The target was a NUDIX hydrolase from Acidimicrobiales. Its binding site spanned a helix, a neighbouring strand and an extended loop, mixing nonpolar patches with acidic side chains. The binder was a 72-residue minibinder with three helices. Every structure and binding outcome here was predicted, and nothing was measured.

Target sequence: MVEAEMCDPDGGVHARDVVRHPGAVSILPLHDDGTVTLVRQYRVAPDGDLLEIPAGKADRNDEDPVDLALRELAEEVGLAASSCVRLAGFYLSPGYSDEWHETFLATGLSEVPTEFDGVEERHMDLVRLGLTDAVEAVASGGIVDAKTIIALLATERRGPGARST

Starting binder sequence: SLLDRPKSPEALAVQQRYSRPVEEADRRAAGSSPAERRMAMYAAAAEIYSTETEEEKEFIREFVRRERRLRQ

This is the structural model for those sequences.
């Protein structure tokens, strides 16, 4: 956490605590059968498991966000994608942090082993469910992670035409 | 670091089955964006994996887990 200068409406300058963050990406894996894969992620602050899409920090300068998202998909879920499109970019909590987040939709999914080319295997609890069921879980309070909510709703909005044959 | 332990012959065989086609896919995609190169590399790996029998996939998964335990 670092201090940043802010001006109030009367021209005063004040320090405010800001958490500096390198940014992050996340990626929603949508299977051809209309299901999505989520991960069950323990989070310290809520002290509990949340259902989330795979995600990773942008720890390197000039790192391509799509490349990072694809790497995180393989590392956390063991999936390769033939298509990865951007759904949204946003500040997660701009009242205290400059974290910028980009979320992506991955389709054309195939299994890929996680230990080749130095990719670390992570022991993630995977949950697979229909996109419609996942969106209903947002409404019911079963999914409360912001980036996951945004990705699910943005994907639903792209919608019925994408699922038509 | 130079603290890596030698891999078993079975681990090396698995790694070599995938490494060469993945490296070739990356080389063929040279000049493309990092994301396109990663897609090419992962597509090559996924193609090989799709031809493995379920028994072979189980061997690969268990072999990778065992190699990780030995490295700890």
């Amino acid at each position: 956490m670092v201090e940043a200068e802010m001006c109030d409406p009367d021209g005063g300058v004040h320090a405010r605590d800001v958490v500096r963050h390198p940014g992050a990406v996340s990626i929603l894996p949508l299977h051809d059968d209309g299901t999505v894969t989520l991960v069950r992620q323990y989070r310290v602050a809520p002290d509990g498991d949340l259902l989330e899409i795979p995600a990773g920090k942008a720890d390197r300068n000039d790192e391509d966000p799509v490349d990072l998202a694809l790497r995180e998909l393989a590392e956390e879920v063991g999936l390769a994608a033939s298509s990865c499109v951007r759904l949204a970019g946003f500040y997660l909590s701009p009242g205290y942090s400059d974290e910028w987040h980009e979320t992506f939709l991955a389709t054309g999914l195939s299994e890929v082993p996680t230990e080749f080319d130095g990719v670390e295997e992570r022991h993630m609890d995977l949950v697979r469910l229909g996109l419609t069921d996942a969106v209903e879980a947002v409404a019911s309070g079963g999914i409360v992670d912001a980036k996951t909510i945004i990705a699910l709703l943005a994907t639903e909005r792209r919608g019925p035409g994408a699922r038509s044959t | 670091s130079l603290l890596d332990r030698p891999k078993s012959p079975e681990a090396l065989a698995v790694q070599q089955r995938y490494s060469r086609p993945v490296e070739e896919a990356d080389r063929r995609a040279a000049g493309s964006s990092p994301a396109e190169r990663r897609m090419a590399m992962y597509a090559a790996a996924a193609e090989i994996y799709s031809t493995e029998t379920e028994e072979e996939k189980e061997f690969i998964r268990e072999f990778v887990r065992r190699e990780r335990r030995l490295r700890q």

Initially, the binder's second helix lay along the target's helix, with binder Arg38 forming a salt bridge to target Asp67. Its first and third helices reached the target loop around Pro113. Each variant was compared with the working design, the best found up to that point.

## Variant 1: Pro34Ala, Arg38Leu, Tyr42Arg and Ala45Pro

Once these four edits were adopted, the binder was predicted to bind far more loosely, and no reliable pose emerged. All lay in the second helix. Leucine could not keep the salt bridge to target Asp67, arginine at position 42 would bring positive charge near target Arg71, and a mid-helix proline could distort the backbone. Any of these might have contributed.

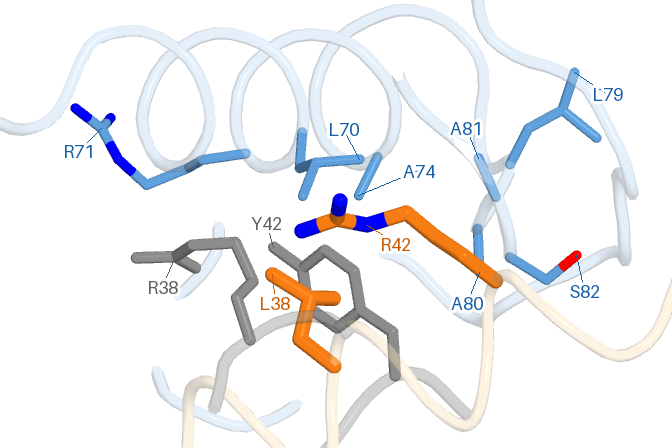
Arg38Leu and Tyr42Arg overlaid on the earlier pose near target Leu70, Arg71 and Ala74, with old side chains gray, new ones orange and target residues blue. In every panel, a dashed line is a polar contact in that particular model; the description keeps to bonds found in a majority of the models.

## Variant 2: Pro21Ala, Ser32Leu, Tyr42Asn and Leu70Arg

This combination was favorable for predicted binding and became the working design. Only position 42 touched the target: tyrosine had rested against Arg71, Ala74 and Ala80, whereas the smaller asparagine met Ala80 alone. The pose shifted, bringing binder Ala45 and Tyr49 against target Val112 and binder Arg61 against Pro113, while binder Tyr18 and Ala35 gave up some contacts. A smaller side chain may have allowed this reseating, although no edit was tested alone.

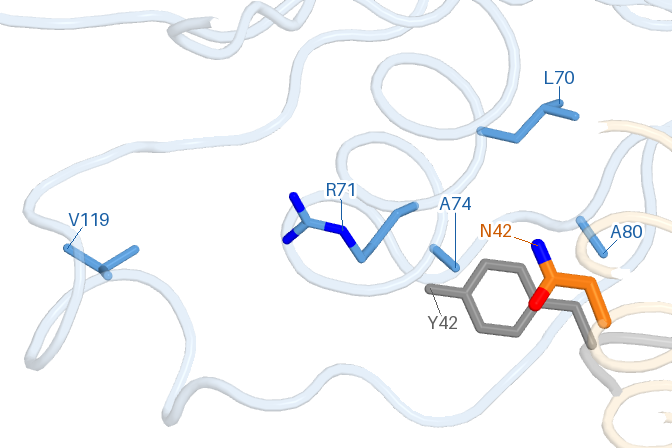
Tyr42Asn beside target Arg71, Ala74 and Ala80.

## Variant 3: Tyr49Asn

Tyr49Asn likely made a far poorer binder than the working design, and the model could not place it with confidence. The tyrosine, on the second helix, had covered target Glu111, Val112 and Pro113. Aromatic rings pack well against proline and valine, and a short polar amide probably could not replace that surface.

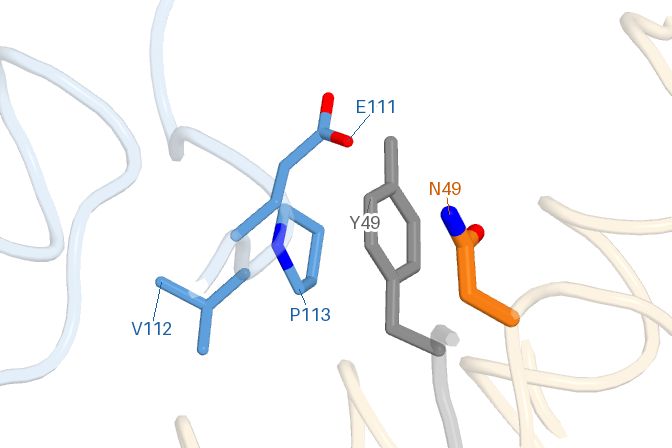
Tyr49Asn overlaid on the earlier pose beside target Glu111, Val112 and Pro113.

## Variant 4: Pro34Ile

With Pro34Ile, predicted binding weakened sharply. Isoleucine still touched target Asp64 and Asp67, but the distant third helix lost contacts with target Glu111, Asp117 and Glu121, including salt bridges. Proline suits the start of a helix, and here it may have helped set the angle of the whole binder.

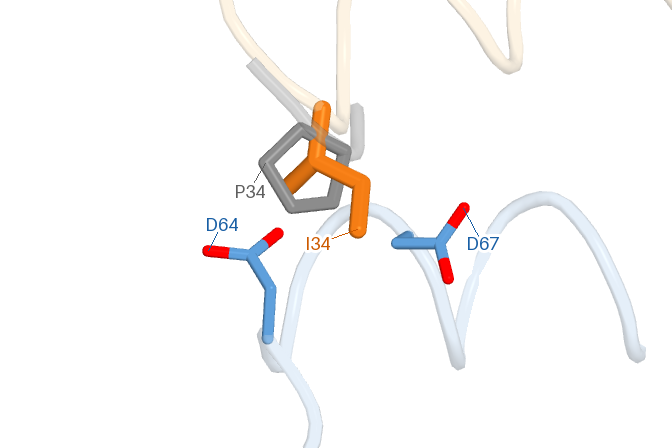
Pro34Ile beside target Asp64 and Asp67.

## Variant 5: Gln16Arg

Applied to the working design, Gln16Arg was neutral in the prediction and was not kept. Neither side chain at this first-helix position made a lasting target contact, so the added charge apparently found no partner.

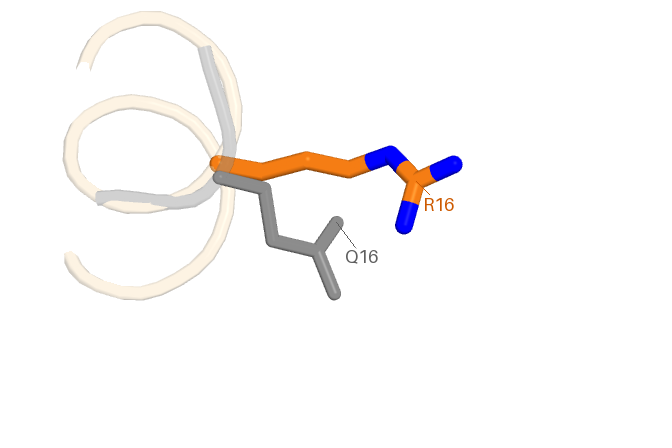
Gln16Arg, with no target residue close enough to be drawn.

## Variant 6: Arg65Glu

Arg65Glu was predicted to reduce affinity greatly. The third-helix arginine had lain against target Glu115 and formed a salt bridge with Asp117. Glutamate touched Phe116 but placed negative charge near Glu115 and Glu121, while binder Arg68 switched its salt bridge from Glu121 to Glu115. Repulsion from this acidic loop was the likely cause.

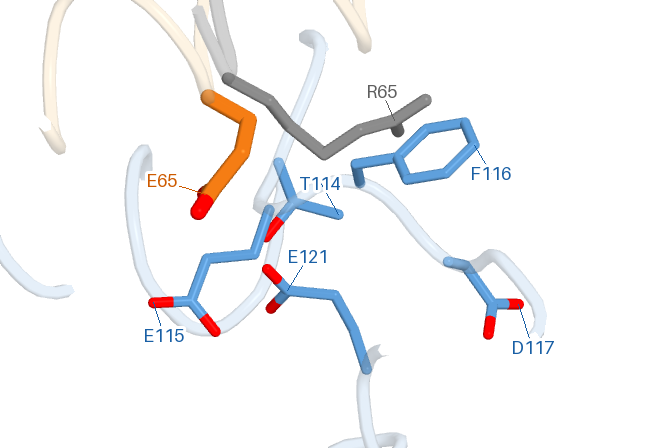
Arg65Glu among target Glu115, Phe116, Asp117 and Glu121.

## Variant 7: Ala46Ile, Tyr49Phe, Arg61Met and Arg65Lys

With these edits in place, modelled binding was much looser and the pose became uncertain. Binder Ala46 had only grazed target Ala80 and Ser110 to Val112, where isoleucine may have been too bulky. The other edits removed a hydroxyl and a positive charge near target Pro113 and shortened the partner of Asp117. Their effects could not be separated.

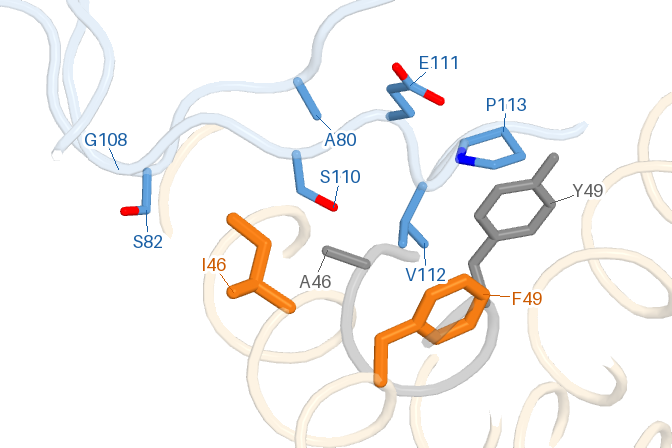
Ala46Ile and Tyr49Phe near target Ala80, Glu111, Val112 and Pro113.

## Variant 8: Met39Arg

Met39Arg was strongly unfavorable for predicted binding, leaving no dependable pose. The second-helix methionine had nestled against target Leu70, Ser82, Ser83 and Cys84. This uncharged patch suited a flexible nonpolar chain and probably offered little to offset burying a charge.

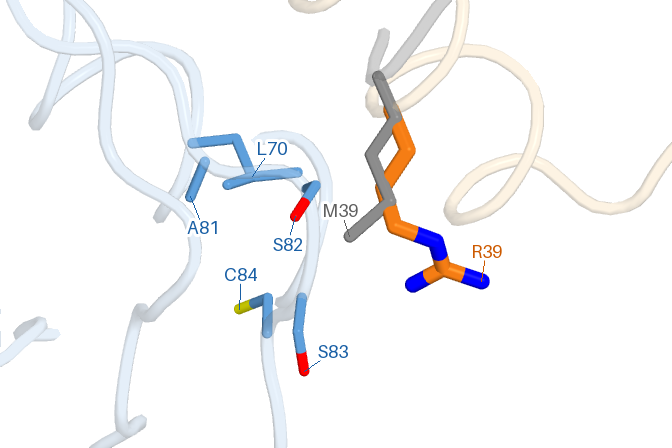
Met39Arg near target Leu70, Ser82, Ser83 and Cys84.

## Variant 9: Val64Ser

Val64Ser likely gave a poorer binder. Valine had packed against target Pro113 and Glu115, whereas serine merely brushed Thr114 and Glu115. Binder Arg61 and Arg65 also lost packing against the loop, suggesting that the nonpolar valine helped seat the third helix.

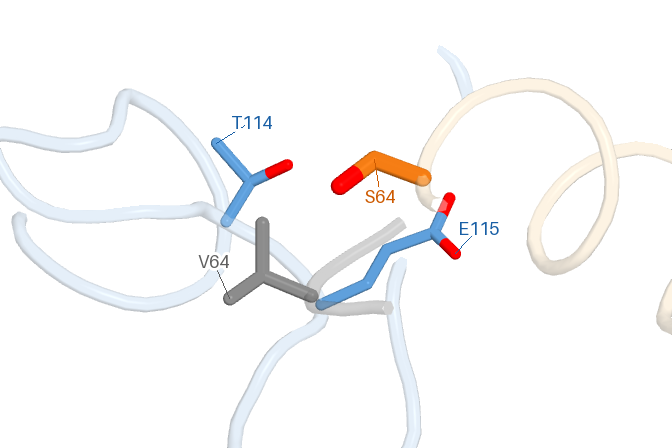
Val64Ser near target Thr114 and Glu115, with the old binder overlaid on the new pose.

## Variant 10: Glu52Met

With Glu52Met, predicted binding improved, and this variant became the working design. Neither side chain at this binder loop position steadily touched the target, but binder Asn42 gained a hydrogen bond to the backbone of target Leu70. Removing a negative charge might have helped against an acidic partner, although the local contacts did not explain the gain.

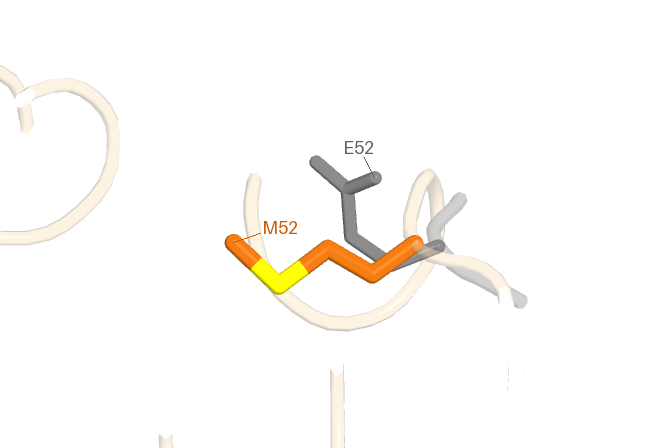
Glu52Met, with no target residue close enough to be drawn.

## Variant 11: Ala35Gln

Ala35Gln strongly disfavored binding in the model. Glutamine still met target Val66, as alanine had, but the Asn42 hydrogen bond disappeared, along with binder Lys57's salt bridge to Glu111 and binder Arg68's contact with Phe116. The longer polar chain may have nudged the second helix out of place.

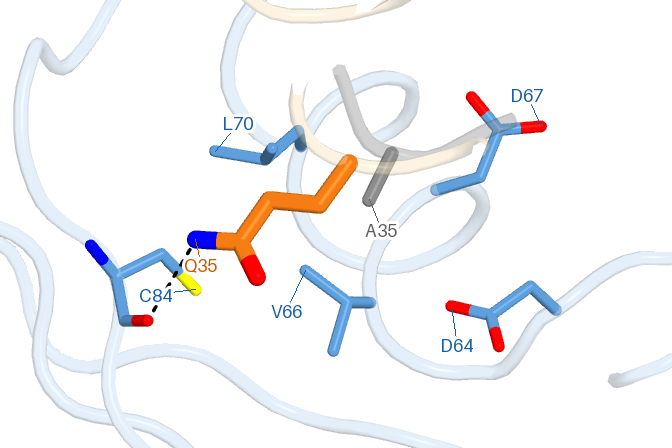
Ala35Gln near target Asp64, Val66 and Asp67.

## Variant 12: Val14Leu, Ala21Pro, Ala35Val and Lys57Arg

Together, these edits were predicted to preserve affinity, and the working design stood. Binder positions 14 and 21 stayed clear of the target, and Arg57 kept the salt bridge to Glu111. Val35 added contacts with target Asp64 and Asp67, while binder Pro34 and Met39 lost some packing. The Asn42 hydrogen bond vanished here too, so its loss alone probably did not explain the glutamine result.

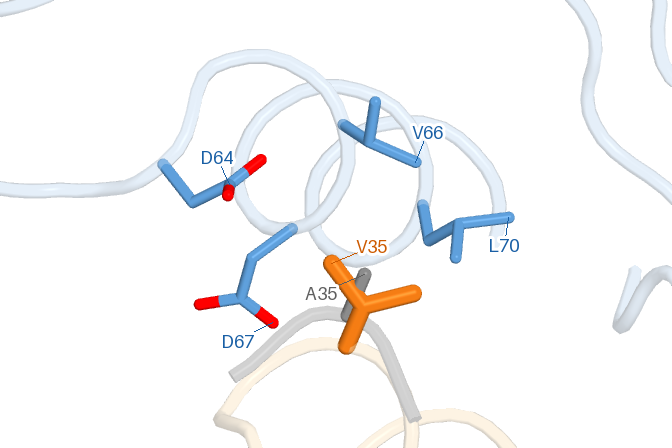
Ala35Val near target Asp64, Val66 and Asp67.

## Variant 13: Pro34Tyr, Ala45Leu, Arg61Leu and Arg65Thr

Once these edits were made, the binder was expected to bind far more loosely, with no convincing pose. Larger side chains replaced the proline beside target Asp64 and Asp67 and the alanine against Val112, while two arginines facing the acidic loop were removed. Crowding and lost charge were both plausible causes.

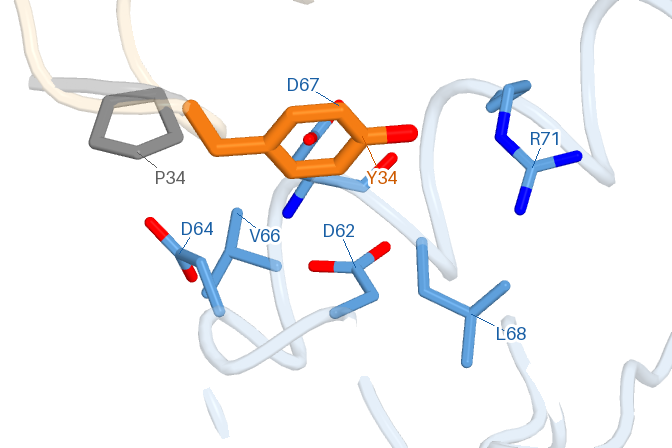
Pro34Tyr overlaid on the earlier pose near target Asp64, Val66 and Asp67.

## Variant 14: Tyr18Phe, Met39Gln, Asn42Lys and Val64Ile

This set was highly unfavorable for predicted binding and yielded no trustworthy pose. The edits at positions 18 and 64, both against target Pro113, were conservative. Glutamine, however, would make the contact with target Leu70 polar, and lysine would replace the amide bonded to that residue's backbone. No single edit could be blamed.

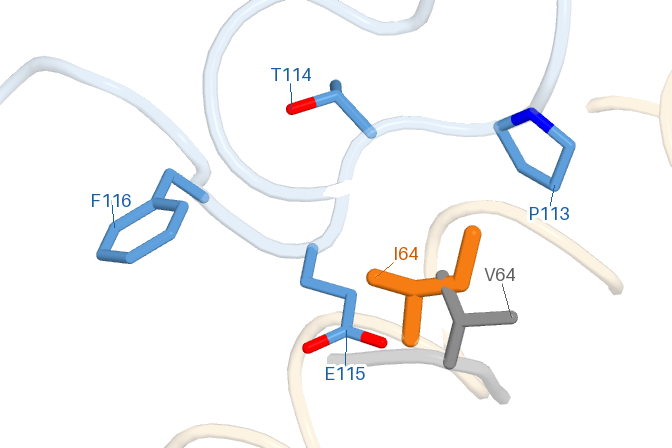
Val64Ile overlaid on the earlier pose near target Pro113 and Glu115.

## Variant 15: Pro34His, Ile60Val, Arg61Leu and Arg68Thr

These edits likely produced a much poorer binder, whose placement remained unresolved. Binder Ile60 and Arg61 had touched target Pro113, and Arg68 had reached Glu115 and Phe116. Shorter, uncharged replacements may have loosened that grip, though losing Pro34 had already been costly by itself.

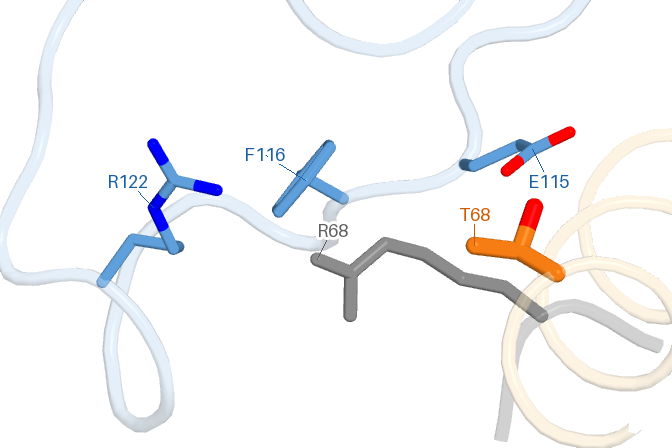
Arg68Thr overlaid on the earlier pose near target Glu115 and Phe116.

## Variant 16: Ile48Val

With Ile48Val, predicted binding held steady, and the edit was not kept. Neither side chain at this second-helix position made sustained target contact, which probably explained why losing a methyl group mattered little.

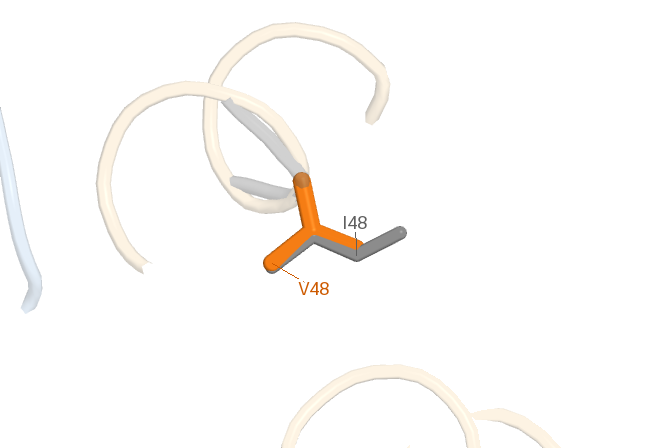
Ile48Val, with no target residue close enough to be drawn.

## What the predictions favored

The best design was variant 10, carrying Pro21Ala, Ser32Leu, Tyr42Asn, Glu52Met and Leu70Arg. Its modelled interface was confident, and its predicted binding was far better than that of the starting design.

Final binder sequence: SLLDRPKSPEALAVQQRYSRAVEEADRRAAGLSPAERRMAMNAAAAEIYSTMTEEEKEFIREFVRRERRRRQ

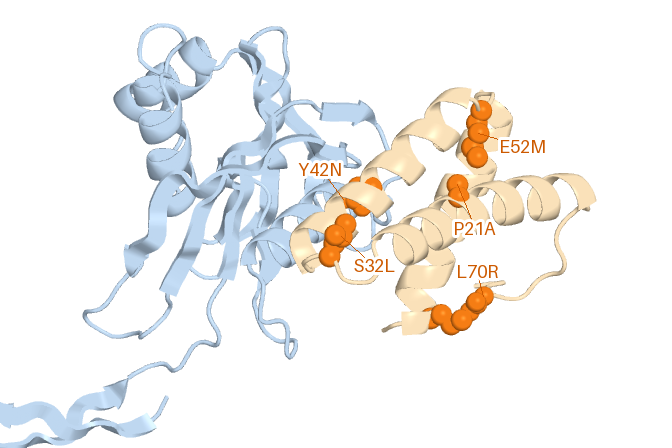
The final complex, with the target pale blue, the binder pale orange and side chains that differ from the start shown as orange spheres.

Along the target's helix and strand, the predictions favored proline at binder position 34, a small nonpolar residue at 35 and methionine at 39. Binder Arg38 paired with target Asp67 and Asn42 bonded to the Leu70 backbone, though neither position was edited alone. Around target Val112 and Pro113, the favored side chains were the aromatic Tyr49 and nonpolar Val64, with small alanines retained at 45 and 46.

The target's acidic surface appeared to suit a positively charged third helix. Binder Arg65 and Arg68 lay against the loop, while Lys57, Arg69 and Arg71 formed salt bridges with target Glu111, Glu121, and Glu75 and Glu115, respectively. The predictions argued against replacing Pro34, and against a long polar chain at 35, a positive charge at 39, short polar residues at 49 or 64, and a negative charge at 65.